Client: An arginine stands out at this site, on a strand close to hydrophobic side chains and several aspartates. The target is an archaeal PRC-barrel domain-containing protein.

Its sequence: MSKAKVIAVAREKLFREGDVKGKYVIDAKGRIIGRVKGLVLSQDGKDFGILVTVEKDGIVVDDNLFIRSRDIRAISDVVLLDVIVDVTEVAEEKASE

My starting minibinder: SALRLAFLAELRRRAAGMPPAERRERREELRELRRFVRRNNNPDGPAPPYDEQLSGGYPRPYLQARYPSSPAERREALAGFDALADEMERILQ

Computed backbone of the complex, before any changes:
């Protein structure tokens, strides 16, 4: 009883920015895509989430990817997302086939 | 990938300083995380809503965040996460 209650509470506990900043972010395909830059509110104030610094091949491709809290599956040693984050090359990727 | 290697190296450094009780707690959290990934990406389970709006605040031609939609994508996700989680569990003992 008590152990199960503690685990459930821990899953719902709030994380301060310092507790998540710098954590590696894993997308829904199990790929590490970057690190948490910080916690933010959306412009309309309706969503809370994280900013992610996205890297590919050692290069920062975006420093401000906003991931809404609803798209975060879990926070532990890593931040696991419910979404796939694809990095595509703008100039060299064909739009269709 | 370089980011994956950097993450694992950092986890090794942290694990070296962890007491056994903390490593056990981290392993338990990892096992719970595996259960979430399996549920979300079960090829035989309910598909996540693939019509949901993209996360990420605004679309960019070089960066998209979207829900996995196909059984193939879900199988890939399971395999990818399992490989990473296996490495993490070895590091955490």
């Amino acid at each position: 009883m008590s152990k199960a209650k503690v685990i459930a509470v821990a899953r719902e506990k709030l994380f301060r920015e310092g507790d998540v900043k710098g954590k590696y972010v894993i997308d829904a395909k199990g790929r590490i895509i970057g690190r948490v830059k910080g916690l933010v509110l959306s412009q309309d104030g309706k969503d809370f989430g994280i900013l992610v610094t996205v890297e590919k091949d050692g290069i920062v491709v975006d420093d401000n990817l906003f991931i809404r809290s609803r798209d975060i599956r879990a926070i532990s040693d890593v931040v696991l997302l419910d979404v796939i984050v694809d990095v595509t090359e703008v100039a060299e990727e064909k739009a269709s086939e | 990938s370089a980011l994956r290697l950097a993450f694992l190296a950092e986890l090794r450094r942290r694990a070296a300083g962890m007491p056994p009780a903390e490593r056990r707690e981290r392993r338990e959290e990892l096992r719970e995380l595996r259960r979430f990934v399996r549920r979300n990406n079960n090829p035989d389970g309910p598909a996540p809503p693939y019509d949901e709006q993209l996360s990420g605040g605004y679309p960019r031609p070089y960066l998209q965040a979207r829900y996995p939609s196909s059984p193939a994508e879900r199988r890939e996700a399971l395999a990818g996460f399992d490989a990473l989680a296996d490495e993490m569990e070895r590091i955490l003992q």

Consultant: The binder meets that arginine, the target's Arg73, with its second helix. Its other two helices also touch the target, and its short strand pairs with target Ile84 and Asp86. All structures and changes in binding here are predictions, not measurements.

Client: What does N40K+D51E do in the first round?

Consultant: It scores above the start and becomes the running best. In helix 2, Asn40 hydrogen-bonds to target Arg73 and Asp82, whereas Lys40 rests against Asp82, near the arginine's like charge. Binder loop position 51 has no lasting contact either way. Lysine may suit the aspartate, but neither swap can be credited alone.

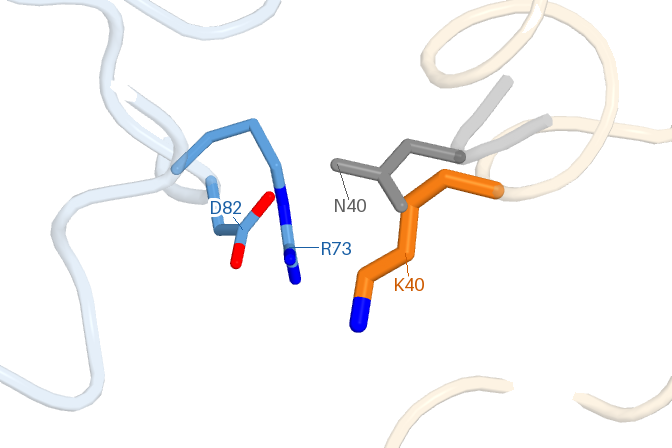
N40K beside target Arg73 and Asp82, with the old side chain gray, the new one orange and target residues blue. These views use one predicted model apiece and draw its polar contacts as dashes; only those that persist from model to model count as bonds in the text.

Client: And L3R+A77W?

Consultant: That scores far below the running best and is dropped. Leu3 in helix 1 lies against target Tyr24, Ile32, Ile33 and Glu55, and Ala77 in helix 3 against target Lys29. After the swaps, the binder cannot be placed reliably, so no new contacts explain the loss.

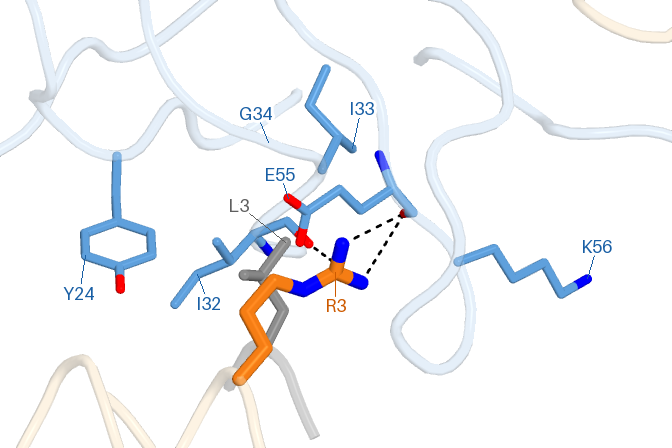
L3R with target Tyr24, Ile32, Ile33 and Glu55.

Client: How about E10F+P61G?

Consultant: Predicted binding is about unchanged, so neither is kept. Position 10 in helix 1 trades a salt bridge with target Arg35 for packing against target Tyr24, perhaps an even exchange. Binder loop residue 61 only grazes target Thr88 as proline or glycine.

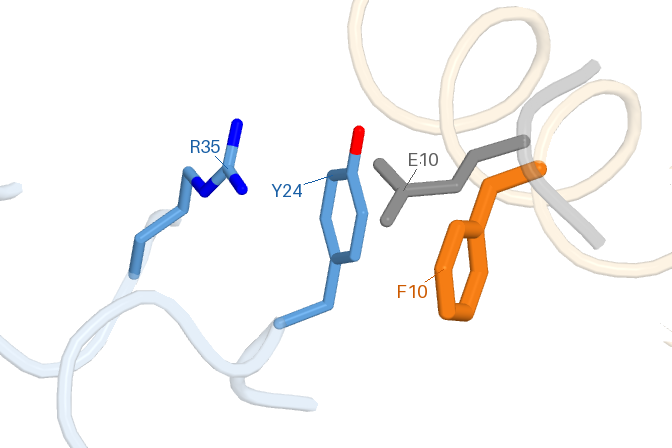
E10F with target Tyr24 and Arg35.

Client: What happens with E32A?

Consultant: It is predicted to bind better and carries forward. Neither glutamate nor alanine at this helix 2 position touches the target consistently, so direct contacts don't explain the gain. Elsewhere, binder Phe81 picks up packing against target Gly30.

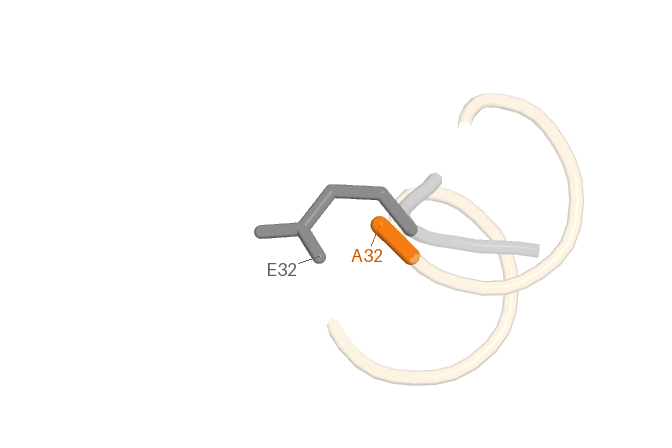
E32A, with no target residue near enough to draw.

Client: And L63I?

Consultant: This scores above the running best and replaces it. Both side chains reach from the binder's strand to target Val54, Asp62 and Leu65. With those partners unchanged, a plausible reason is that isoleucine, branched close to the backbone, favors a strand conformation.

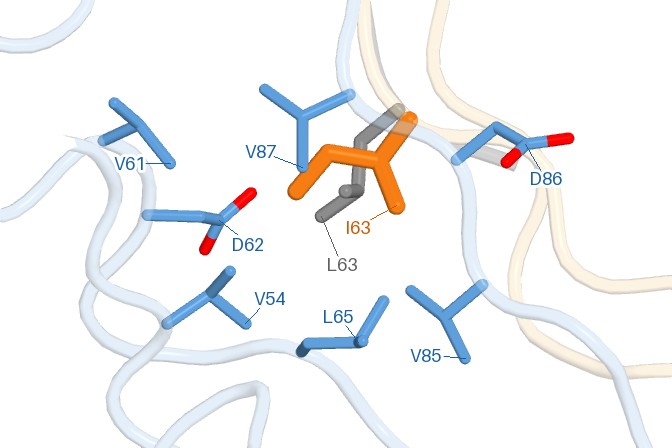
L63I with target Val54, Val61, Asp62 and Leu65.

Client: What about Y67A?

Consultant: It is predicted to bind far worse, so tyrosine stays. In the loop after the binder's strand, Tyr67 hydrogen-bonds to target Asp71 and presses against Asp71, Asp82 and Val83. Alanine hardly reaches the latter two, and contacts from binder helices 1 and 3 also disappear. A ring with a polar group probably anchors this region.

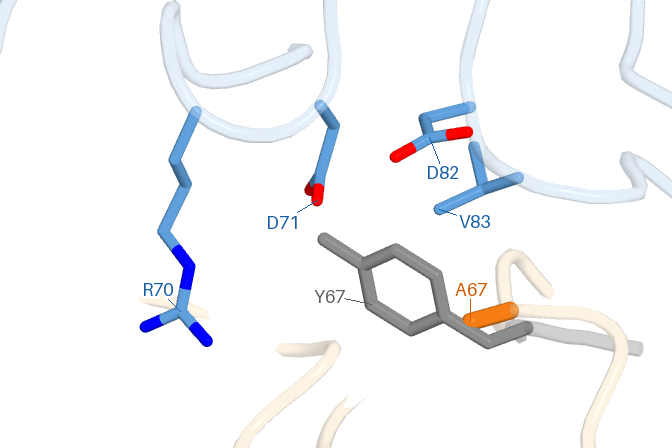
Y67A with target Asp71, Asp82 and Val83.

Client: How does E25A+N42D fare?

Consultant: It scores level with the running best and is set aside. Binder positions 25, in helix 2, and 42, in a loop, have no persistent partner before or after. Elsewhere, binder Arg26 gains a salt bridge to target Asp77, while binder Tyr62 loses a hydrogen bond to target Asp62.

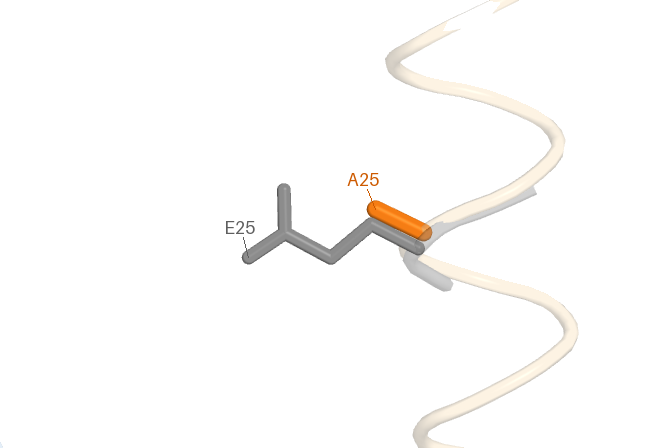
E25A, with no target residue within drawing range.

Client: And the round with F36E+A65V?

Consultant: The pair is predicted to bind better, and both are kept. In helix 2, Phe36's packing against target Arg73 gives way to a salt bridge from Glu36. On the binder's strand, Ala65 touches only target Val83, while Val65 also reaches target Leu65 and Ile67. Charge pairing, fuller hydrophobic packing or both could be responsible.

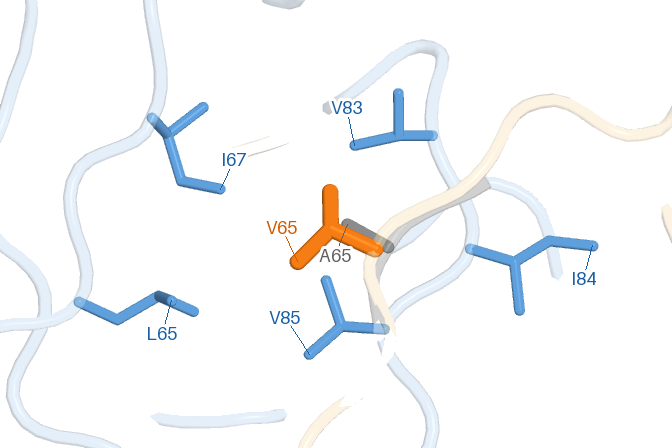
A65V with target Leu65, Ile67 and Val83.

Client: What comes of G56A+Q64Y?

Consultant: It scores about the same, and the running best stands. Binder loop residue 56 brushes target Arg68 and Asp71, adding a faint touch on Val83 as alanine. Binder strand residue 64 holds target Asp86 through a backbone hydrogen bond, which either amino acid can supply.

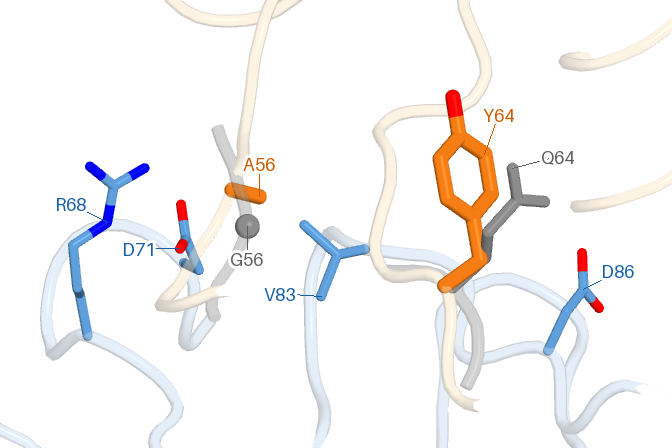
Q64Y and G56A with target Arg68, Asp71, Val83 and Asp86.

Client: And R39E+F81W?

Consultant: That scores above the running best and takes its place. Arg39 in helix 2 puts a positive charge near target Arg73; Glu39 removes it without forming a stable contact. In helix 3, Trp81 keeps phenylalanine's packing against target Leu80 and backbone bond to target Lys29, and also reaches target Ile26. Less repulsion and a broader ring may both help, but their effects aren't separated.

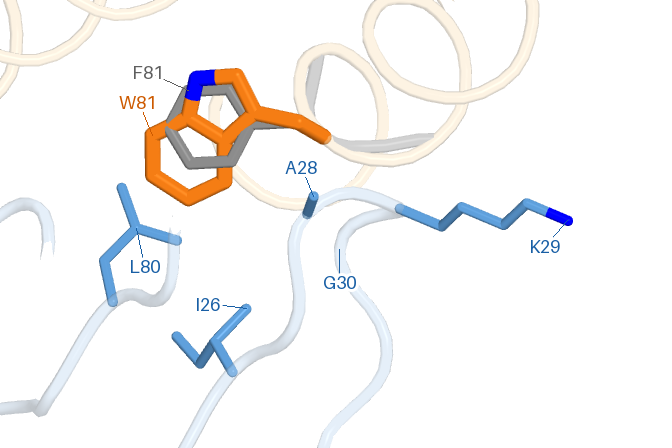
F81W with target Ile26, Lys29 and Leu80.

Client: What does R60E do?

Consultant: Predicted binding hardly moves, and arginine stays. In the binder's loop, Arg60 forms a salt bridge with target Asp62 and a hydrogen bond to the backbone of target Asn64. Glutamate loses both and sits near the aspartate's like charge, though it still touches target Leu65. Those polar links apparently contribute little.

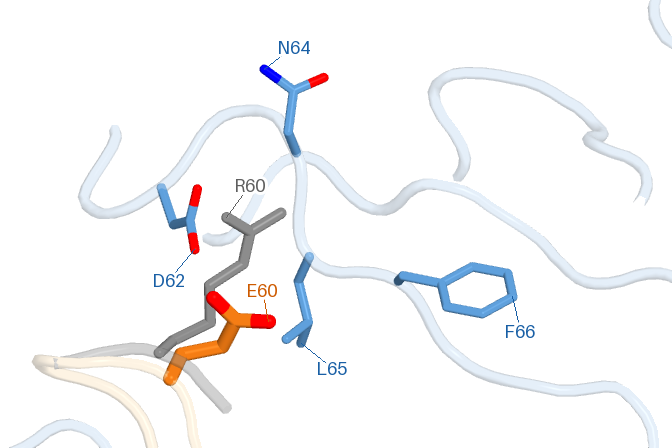
R60E with target Asp62, Asn64 and Leu65.

Client: How about R66Y?

Consultant: It scores on a par with the running best and isn't adopted. This binder strand residue keeps its backbone bond and packing with target Ile84. Tyrosine replaces a salt bridge to target Asp86 with a hydrogen bond and packing, and removes a like charge near target Lys29. The changes may cancel.

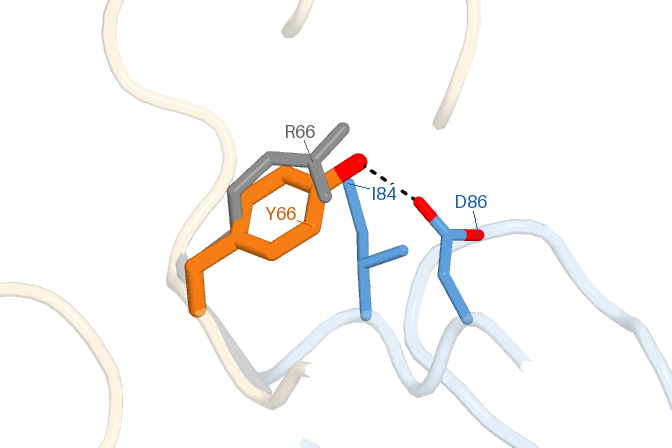
R66Y with target Ile84 and Asp86.

Client: And R14H+A77K?

Consultant: This design is predicted to bind far worse and is discarded. In helix 1, His14 loses arginine's marginal contact with target Asp77. In helix 3, Lys77 exchanges alanine's contact with target Lys29 for one with Ala28 and a salt bridge to Asp82. Binder Val65, Tyr67 and Trp81 all lose contacts, so the longer side chain may unsettle the interface, though His14 could share the blame.

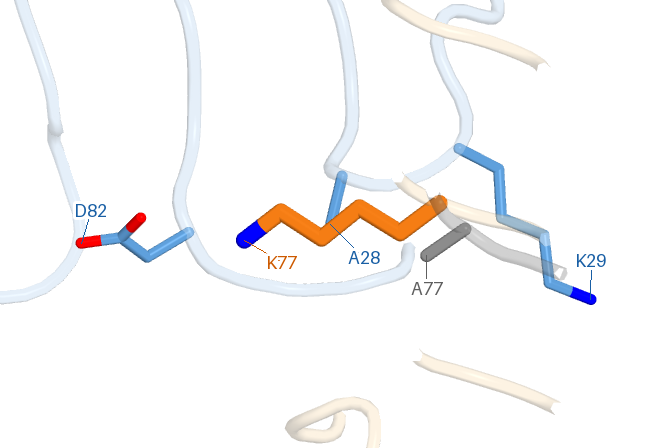
A77K with target Ala28, Lys29 and Asp82.

Client: What about F7Y+Y67H?

Consultant: The pair scores roughly even and isn't carried forward. In helix 1, Tyr7 covers target Tyr24, Ile32 and Val78 as phenylalanine does. Binder His67 no longer packs against target Asp71 but still hydrogen-bonds to it and touches Asp82 and Val83. Unlike alanine, histidine seems to preserve what matters there.

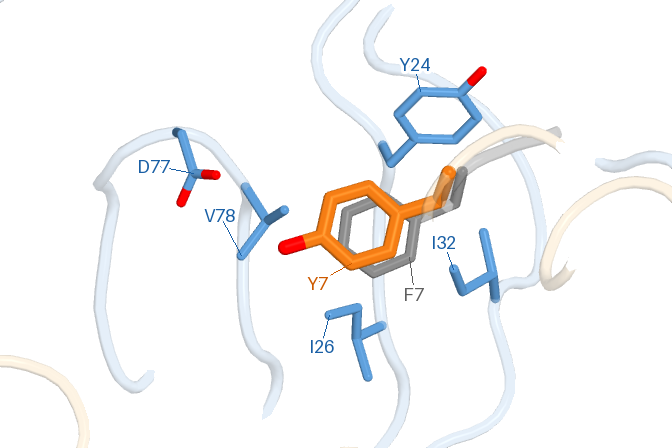
F7Y with target Tyr24, Ile32 and Val78.

Client: How does L3E fare?

Consultant: It is predicted to bind about equally well, so leucine remains. Binder Glu3 keeps target Ile32 and Glu55, trades Ile33 for Lys56, and hydrogen-bonds to the target backbone at Asp57 and Gly58. Repulsion from target Glu55 and Asp57 may offset those bonds.

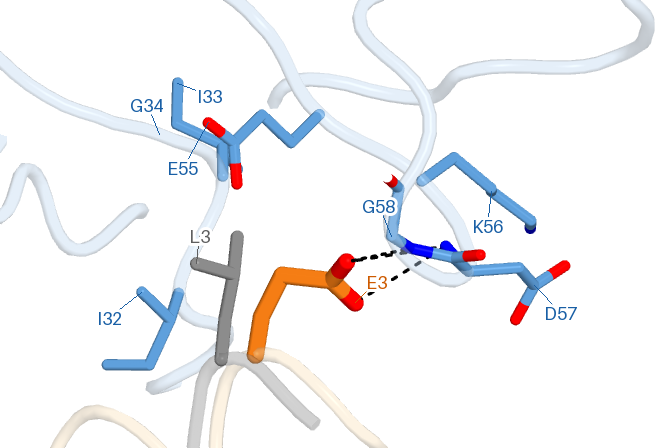
L3E with target Ile32, Glu55, Lys56, Asp57 and Gly58.

Client: And F7T+P68R?

Consultant: It scores far below the running best and is rejected. Binder Phe7 sits against target Tyr24, Ile32 and Val78, and Pro68, in the binder's loop, against target Ala28 and Ile84. The variant has no dependable modelled arrangement. Losing the aromatic ring or proline's rigidity might explain the fall, but neither swap is isolated.

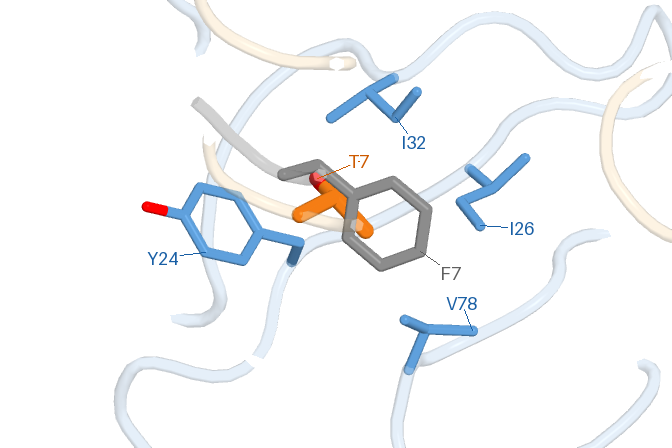
F7T with target Tyr24, Ile26, Ile32 and Val78.

Client: Which design is best overall?

Consultant: The one carrying E32A+F36E+R39E+N40K+D51E+L63I+A65V+F81W. It is predicted to bind far better than the start, with a confidently modelled interface.

Its sequence: SALRLAFLAELRRRAAGMPPAERRERREELRALRREVREKNNPDGPAPPYEEQLSGGYPRPYIQVRYPSSPAERREALAGWDALADEMERILQ

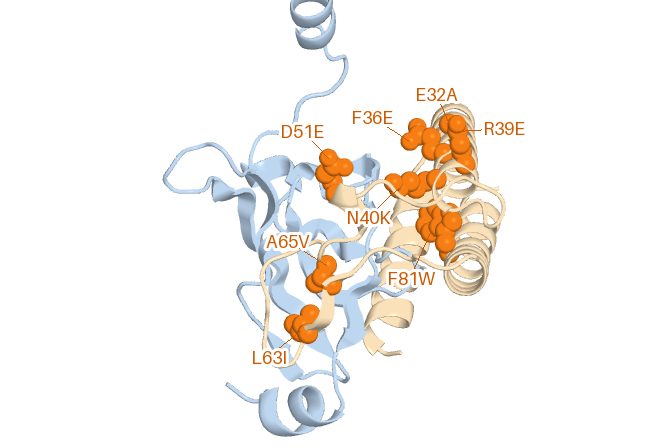
The whole final complex, with the target pale blue, the binder pale orange and side chains that differ from the start as orange spheres.

Client: So what does this target want from a binder?

Consultant: The predictions favor a strand paired with target Ile84 and Asp86, with branched hydrophobic residues at binder positions 63 and 65 meeting target Val54, Leu65, Ile67 and Val83. At binder position 67, they favor a ring that can hydrogen-bond to target Asp71.

The evidence elsewhere comes mostly from paired swaps and is less certain. It points to an aromatic residue at binder position 7 against target Tyr24, Ile32 and Val78, and a broad ring at 81 over target Ile26 and Leu80. Near target Arg73, it favors an acid at binder position 36 and no positive charge at 39.

Binder positions 60 and 66 tolerate losing their salt bridges, and position 3 accepts glutamate. The predictions argue against alanine at binder position 67 and, more tentatively, against enlarging Ala77, shrinking Phe7 or replacing Pro68.